A protein surface that mixes greasy side chains, lysines and exposed backbone sets a binder an awkward chemical problem: it has to cover the nonpolar parts without stripping water from polar groups and leaving them unpaired. Here that surface belongs to the archaeal large ribosomal subunit protein uL23, and the binder is a nanobody. Every structure and every change in binding described here is predicted, not measured.

The target sequence is: MNVDQASKIILKPYITEKTFAMVENESKICFIVERSASKPEIAEAVKALYNQNVTNVNTARTIYGKKAFVQFENTEKARDLATKIGML

The starting nanobody is: QLQLVESGGGLVQPGGSLRLSCEASGFTFSKREMYWYRQAPGKQRELVAFIGPNGYTNYADSVKGRFTISRDNAKNTVYLQMNSLRPEDTAIYYCVTKEYLGDGATLYWGKGTPVTVSS

Backbone model:
């Protein structure tokens, strides 16, 4: 998967007090993703955009769009990515 | 309102260099991801590079090592330095940003700046 394809799947980080805390507590970042994207496609897209290995993906459909809860290898890697994408 | 104005395109020989600029207004530039897209004649628009608000960058494989995206938040400007240009880089280059509305994103496109790489 190239960067162009990946950019159409991963739309933006989803930032709330709860999802912000997930970075430290669960090594997870929540993204808004393309509605039709599968869990494997989401993992591949995150790897293509940000060069980070993904260990698990869970999704939830909401009235605001499709959320993907993306788990990384450890909290340090999740924190590093959260900083790079402007979550803080 | 939101405006993106590209400049710096032109005619250049293979192996040459160009620097594209995009001046942005009408939004908080320092907090936005900025993108360069291109469209070659008869082809679909493709992502060339992007730069995040904190300076993280990534590139299409076809331009890695040759193109460099950068930003100057004080000037509300994003740049594309294009080195070792090839005829395949001939395209209209567009500055782009995303706005997120509900469950989707809207792309805002500049008018484009044409780049021709030809002997």
């Amino acid at each position: 998967m190239n960067v162009d394809q990946a950019s159409k799947i991963i739309l933006k980080p989803y930032i709330t007090e709860k999802t912000f805390a997930m970075v430290e507590n669960e090594s997870k970042i929540c993204f808004i993703v393309e509605r039709s994207a599968s869990k494997p496609e989401i993992a591949e897209a995150v790897k293509a955009l940000y060069n980070q290995n993904v260990t698990n993906v869970n999704t939830a459909r909401t009235i605001y769009g499709k959320k993907a809860f993306v788990q990384f290898e450890n909290t340090e890697k999740a924190r590093d990515l959260a900083t790079k994408i402007g979550m803080l | 309102q939101l405006q993106l104005v590209e400049s710096g395109g032109g005619l250049v020989q293979p192996g040459g260099s160009l620097r594209l600029s995009c001046e942005a207004s009408g939004f908080t530039f320092s907090k936005r991801e900025m993108y360069w897209y291109r469209q070659a004649p008869g082809k679909q628009r493709e992502l060339v590079a992007f730069i995040g608000p904190n300076g993280y960058t990534n590139y299409a494989d076809s331009v890695k090592g040759r193109f460099t995206i950068s930003r100057d938040n004080a000037k509300n400007t994003v740049y594309l330095q294009m080195n070792s240009l090839r005829p395949e880089d001939t395209a209209i280059y567009y500055c782009v940003t995303k706005e997120y509305l509900g469950d989707g994103a809207t792309l805002y496109w500049g008018k484009g700046t044409p780049v021709t790489v030809s002997s």

Numbering runs sequentially along each chain, with no antibody scheme. At the start, the binder's framework residue L47 rests on target V3 and D4. In its CDR2 loop, F50, N54, Y56 and N58 meet a helical patch around target L49, Y50 and K84. In CDR3, K98 hydrogen bonds to the backbone of target S7, Y100 lies against target L11 and K12, and D103 reaches target Y64 and G65.

The first variant, K to R at position 98 with D to F at position 103, shows no real change in predicted affinity. Neither new CDR3 residue can be placed reliably, so the fate of the hydrogen bonds to target S7 and Y64 is unknown. A tie can also hide opposing effects. The starting design stays.

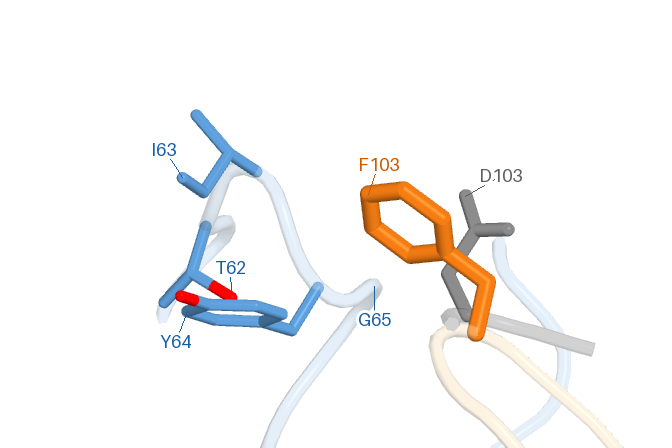
D to F at position 103, with the old side chain in gray, the new one in orange, and target T62, I63, Y64 and G65 in blue. The close-ups each come from a single predicted structure, whose polar contacts are dashed; the text follows the consensus of the predictions, so the two can differ.

If N to G at position 54, Y to F at position 100 and D to F at position 103 were made together, binding would probably improve. F103 gives up the aspartate's backbone hydrogen bond but spreads over target Y14, I32, T62, Y64, G65 and K67, a patch whose aromatic and aliphatic groups plausibly suit a ring better than a charge. F100 loses the bond to target L11 while still lying against L11 and K12.

In CDR2, G54 trades the asparagine's bond to target T83 for a backbone pairing with target K84, joined by binder G55 and Y56, and Y56 also settles onto target L49. Glycine's flexibility may let the loop sit closer. No single mutation can take the credit, and all three carry forward.

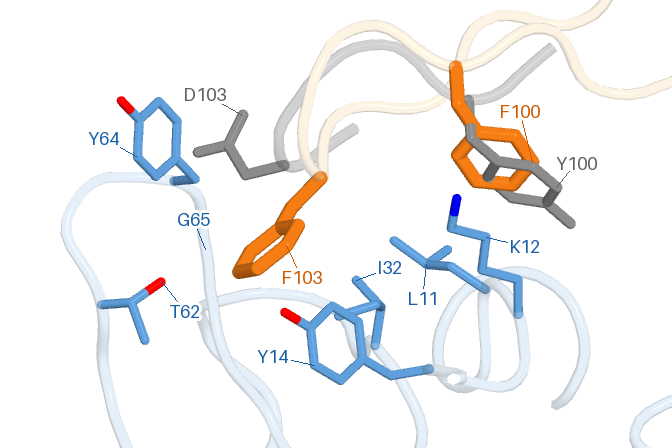
D to F at position 103 and Y to F at position 100, among target L11, K12, Y14, I32 and Y64.

With F to W at both positions 50 and 100, the modelled interaction loses much of its strength against the best design so far. The phenylalanines touch target L49 and target L11 and K12, respectively, whereas the tryptophan version finds no dependable fit. One or both sites may lack room for the larger ring.

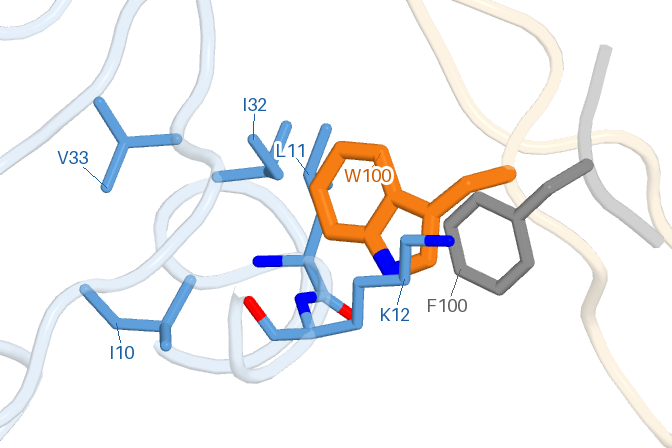
F to W at position 100, laid onto the earlier design's pose beside target I10, L11, K12 and I32.

The binder is next changed by Y to M at position 59, with no net effect on predicted binding. Either side chain only grazes target V3, which suggests a peripheral spot in CDR2. Binder F103 slips off target G65 at no evident cost, and the tyrosine is kept.

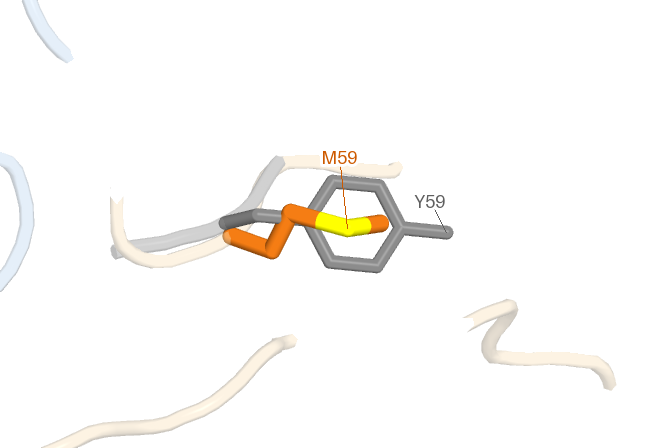
Y to M at position 59, with no target residue close enough to draw.

The variant with K to R at position 98 alone shows a large loss in predicted affinity. In the best design so far, the lysine donates a hydrogen bond to the backbone of target L11; with arginine, the complex has no well-defined arrangement. The charge is the same, so the broad, flat guanidinium group may fit poorly where a compact amine sits. The earlier tie involved a different parent and the addition of F103, either of which could have masked the cost.

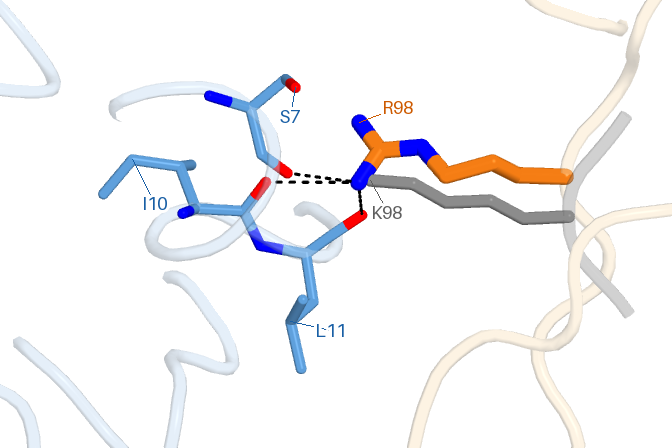
K to R at position 98, near target S7, I10 and L11.

Make T to S at position 57 and E to G at position 99, and binding is expected to improve. Neither position, one in CDR2 and one in CDR3, has a lasting contact with the target before or after. Elsewhere, the backbone of binder L47 gains a hydrogen bond to target D4. The effect may come from how the loops settle, though the contacts do not show how. Both mutations are kept.

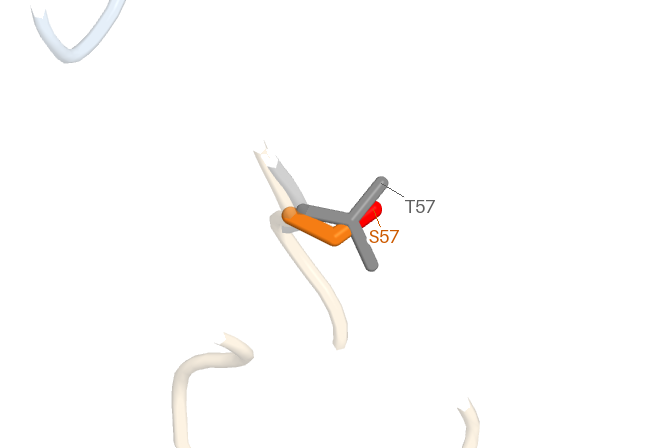
T to S at position 57, with no target residue within drawing range.

The interaction made with E to V at position 33 and Y to F at position 56 is computed to be far weaker. E33 in CDR1 merely brushes target Y50. Y56, however, now lies against target L49, Y50 and K84, and hydrogen bonds to their backbones and to target N51. Removing its hydroxyl is a tempting explanation, but the variant has no trustworthy structure and the valine may share the blame.

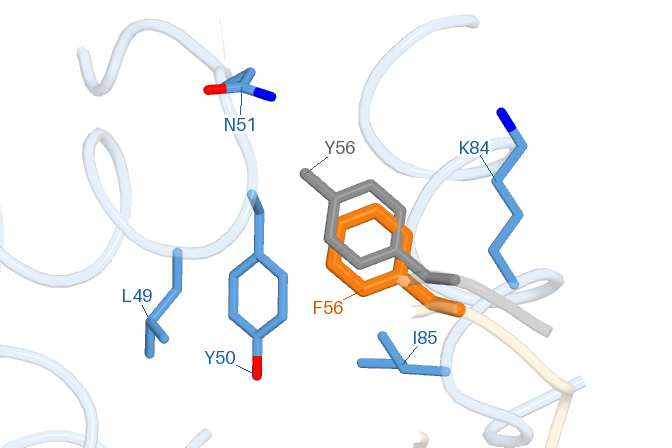
Y to F at position 56, surrounded by target L49, Y50, N51, K84 and I85.

Another variant combines E to P at position 33, K to R at position 98 and A to G at position 105. What follows is a severe predicted impairment, with no clear binding geometry. The replaced lysine bonds to the backbones of target S7 and L11, while E33 hardly reaches the target and A105 has no stable contact. Arginine is already costly alone, and proline could add strain in CDR1.

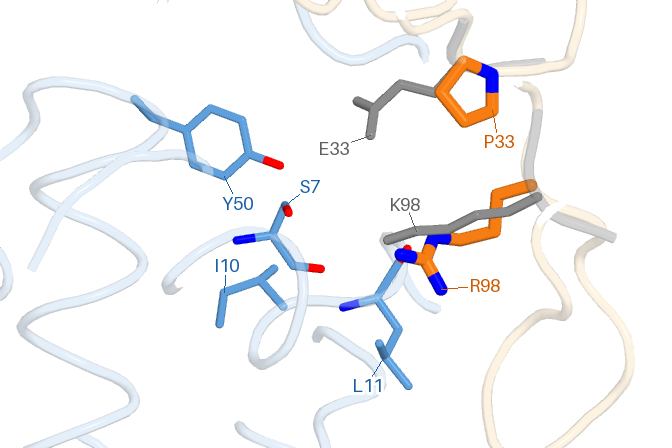
K to R at position 98 and E to P at position 33, laid onto the earlier design's pose with target S7, I10, L11 and Y50.

Pairing F to L at position 103 with G to Y at position 104 gives a loss in computed affinity. Leucine holds on to target I32, Y64 and G65 but misses Y14 and K67, suggesting that it is too small to span this patch. The new tyrosine leans on target Y64 and binder F50 picks up target V3, while binder L47 loses its bond to target D4. The exchange is unfavorable overall and is dropped.

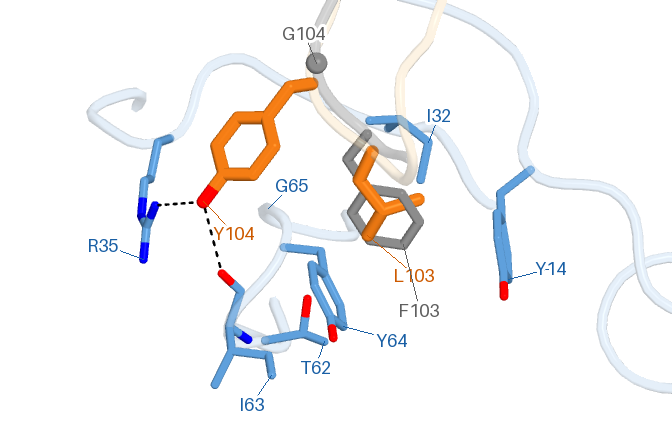
F to L at position 103 and G to Y at position 104, facing target Y14, I32, Y64 and G65.

If R to N at position 32 were made, binding would probably be improved. This CDR1 residue makes no persistent contact in either form, so contacts do not explain the gain. Shedding a positive charge might help against a site bearing several lysines, but that is a guess. N32 joins the best design so far.

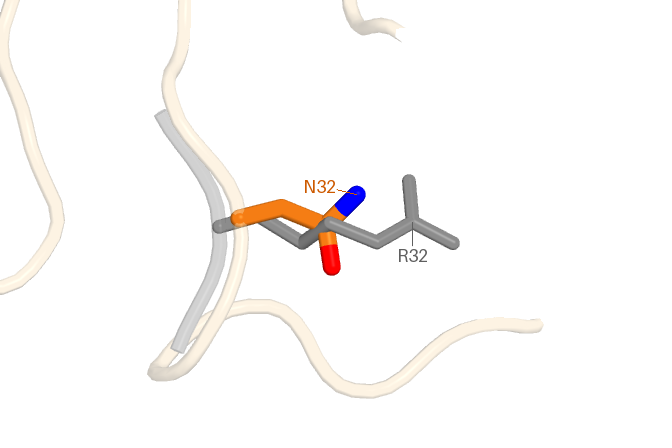
R to N at position 32, with no target residue near enough to appear.

With F to P at position 50 and Y to G at position 59, the predicted interaction weakens sharply, and the binder cannot be placed with confidence. The mutations remove one ring that rests on target L49 and another that skims target V3. Proline and glycine are also poor strand formers, so the support for CDR2 may suffer.

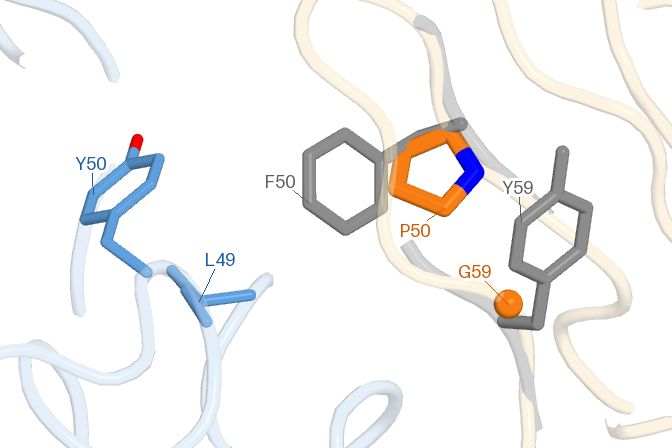
F to P at position 50 and Y to G at position 59, laid onto the earlier design's pose by target L49 and Y50.

The binder is then changed by G to A at position 52, and a large enhancement in predicted binding follows. Glycine has no regular contact here, whereas alanine's methyl group meets target I85, and nearby binder F50 gains contact with target V3. The methyl probably fills a small hydrophobic gap and may also stiffen CDR2. Made alone, this mutation earns the credit, and it carries forward.

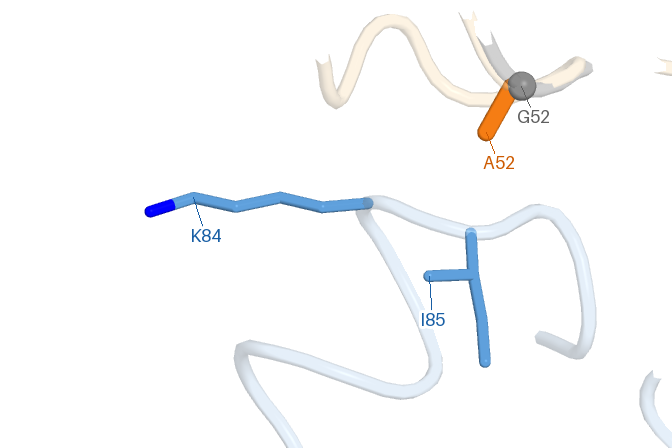
G to A at position 52, next to target K84 and I85.

The variant with P to G at position 53 and Y to N at position 56 shows a steep drop in predicted affinity and no reliable docked structure. P53 only lightly touches target I85 and G86, but may hold the loop in shape. Asparagine can form hydrogen bonds, yet probably lacks the reach and flat surface that tyrosine brings to target L49, Y50 and K84.

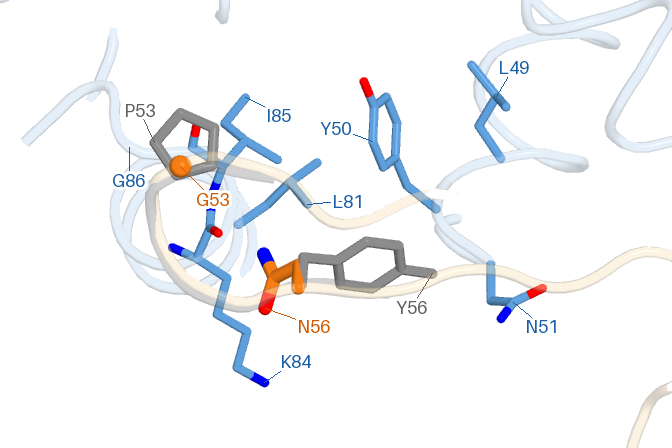
Y to N at position 56 and P to G at position 53, laid onto the earlier design's pose amid target L49, Y50, N51, K84 and I85.

Were F to M at position 50, G to V at position 54 and Y to M at position 56 made, binding would probably be badly compromised. M50 keeps target L49 but loses V3 and Y50. M56 still touches target Y50 and K84 but makes none of the tyrosine's hydrogen bonds. V54 retains the backbone bond to target K84 and adds packing there.

Around them, binder A52 leaves target I85, and binder G55 and L47 lose their backbone bonds. New contacts from binder E33, P53 and N58 do not make up the difference. Flexible methionines seem poor substitutes for these rings, although the valine could also disturb the loop.

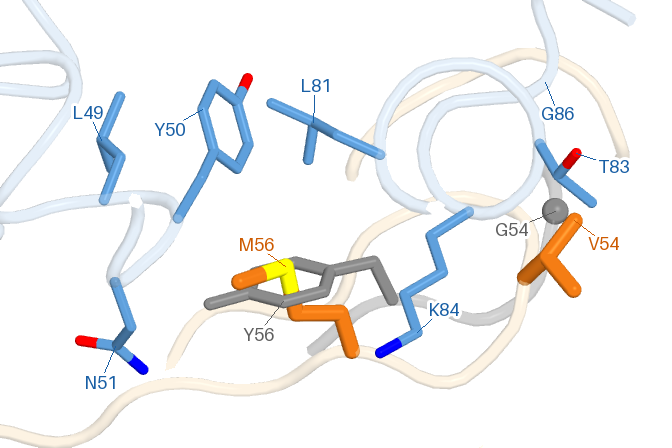
Y to M at position 56 and G to V at position 54, with target L49, Y50, N51, T83 and K84.

With P to T at position 53, Y to F at position 56 and F to R at position 103, the modelled interaction loses strength. T53 gains a hydrogen bond to the backbone of target I85. F56 preserves the ring's packing and the backbone pairing with target K84, but the bonds to target L49, Y50 and N51 vanish, pointing to the hydroxyl's role. R103 bonds to the backbone of target I63, yet abandons the hydrophobic patch and sits near target R35, where like charges probably repel.

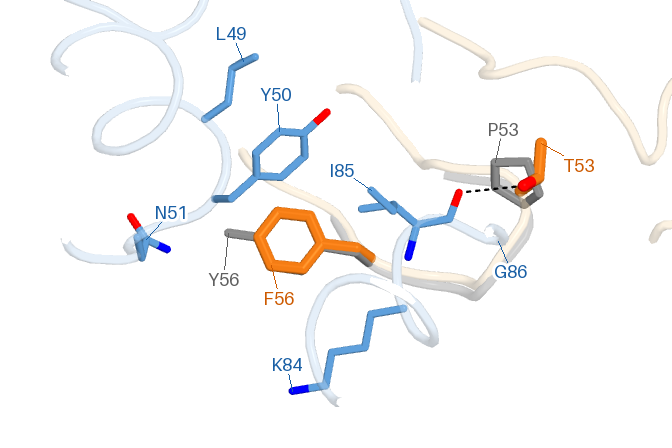
Y to F at position 56 and P to T at position 53, alongside target L49, Y50, N51, K84 and I85.

The binder is changed by P to M at position 53, Y to S at position 56 and F to Q at position 100. Predicted binding is heavily impaired, and no convincing complex emerges. Serine offers a hydroxyl without tyrosine's reach, glutamine replaces the ring on target L11 and K12 with a polar group, and methionine frees a backbone that proline constrains. Any of these could contribute.

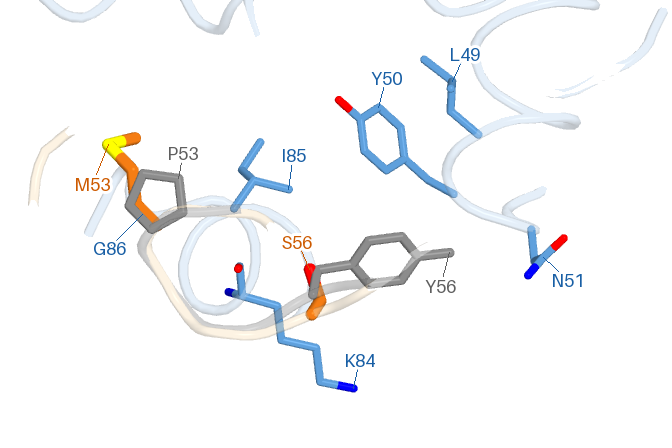
Y to S at position 56 and P to M at position 53, laid onto the earlier design's pose against target L49, Y50, K84, I85 and G86.

The best design overall is the variant that introduces A52, which also carries N32, G54, S57, G99, F100 and F103. Its predicted binding is far better than the starting nanobody's, and its interface is modelled with confidence.

Its sequence is: QLQLVESGGGLVQPGGSLRLSCEASGFTFSKNEMYWYRQAPGKQRELVAFIAPGGYSNYADSVKGRFTISRDNAKNTVYLQMNSLRPEDTAIYYCVTKGFLGFGATLYWGKGTPVTVSS

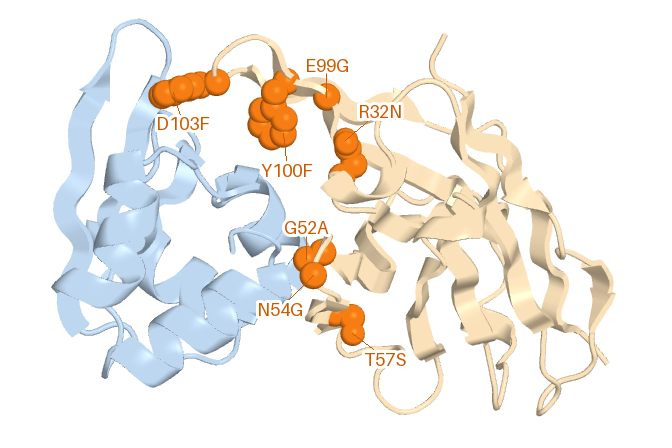
The whole final complex, with the target in pale blue, the binder in pale orange, and side chains that differ from the start as orange spheres.

Against this target, the predictions favor a CDR2 that fits closely to the helical patch. That means phenylalanine at 50 on target V3, L49 and Y50, alanine at 52 on target I85, and glycines at 54 and 55 pairing with the backbone of target K84. Tyrosine at 56 supplies both a ring and a hydroxyl, with binder L47 and N58 adding contacts alongside. In CDR3, they favor lysine at 98 for the backbone of target S7 and L11, phenylalanine at 100 on target L11 and K12, and phenylalanine at 103 across target Y14, I32 and Y64. Away from direct contact, they prefer asparagine at 32 and the pair of serine at 57 and glycine at 99.

They argue against arginine at 98 and, less directly, against leucine or a charged side chain at 103. They also discourage replacing F50, Y56 or F100: every variant that does so is predicted to bind worse, though always in company with other mutations.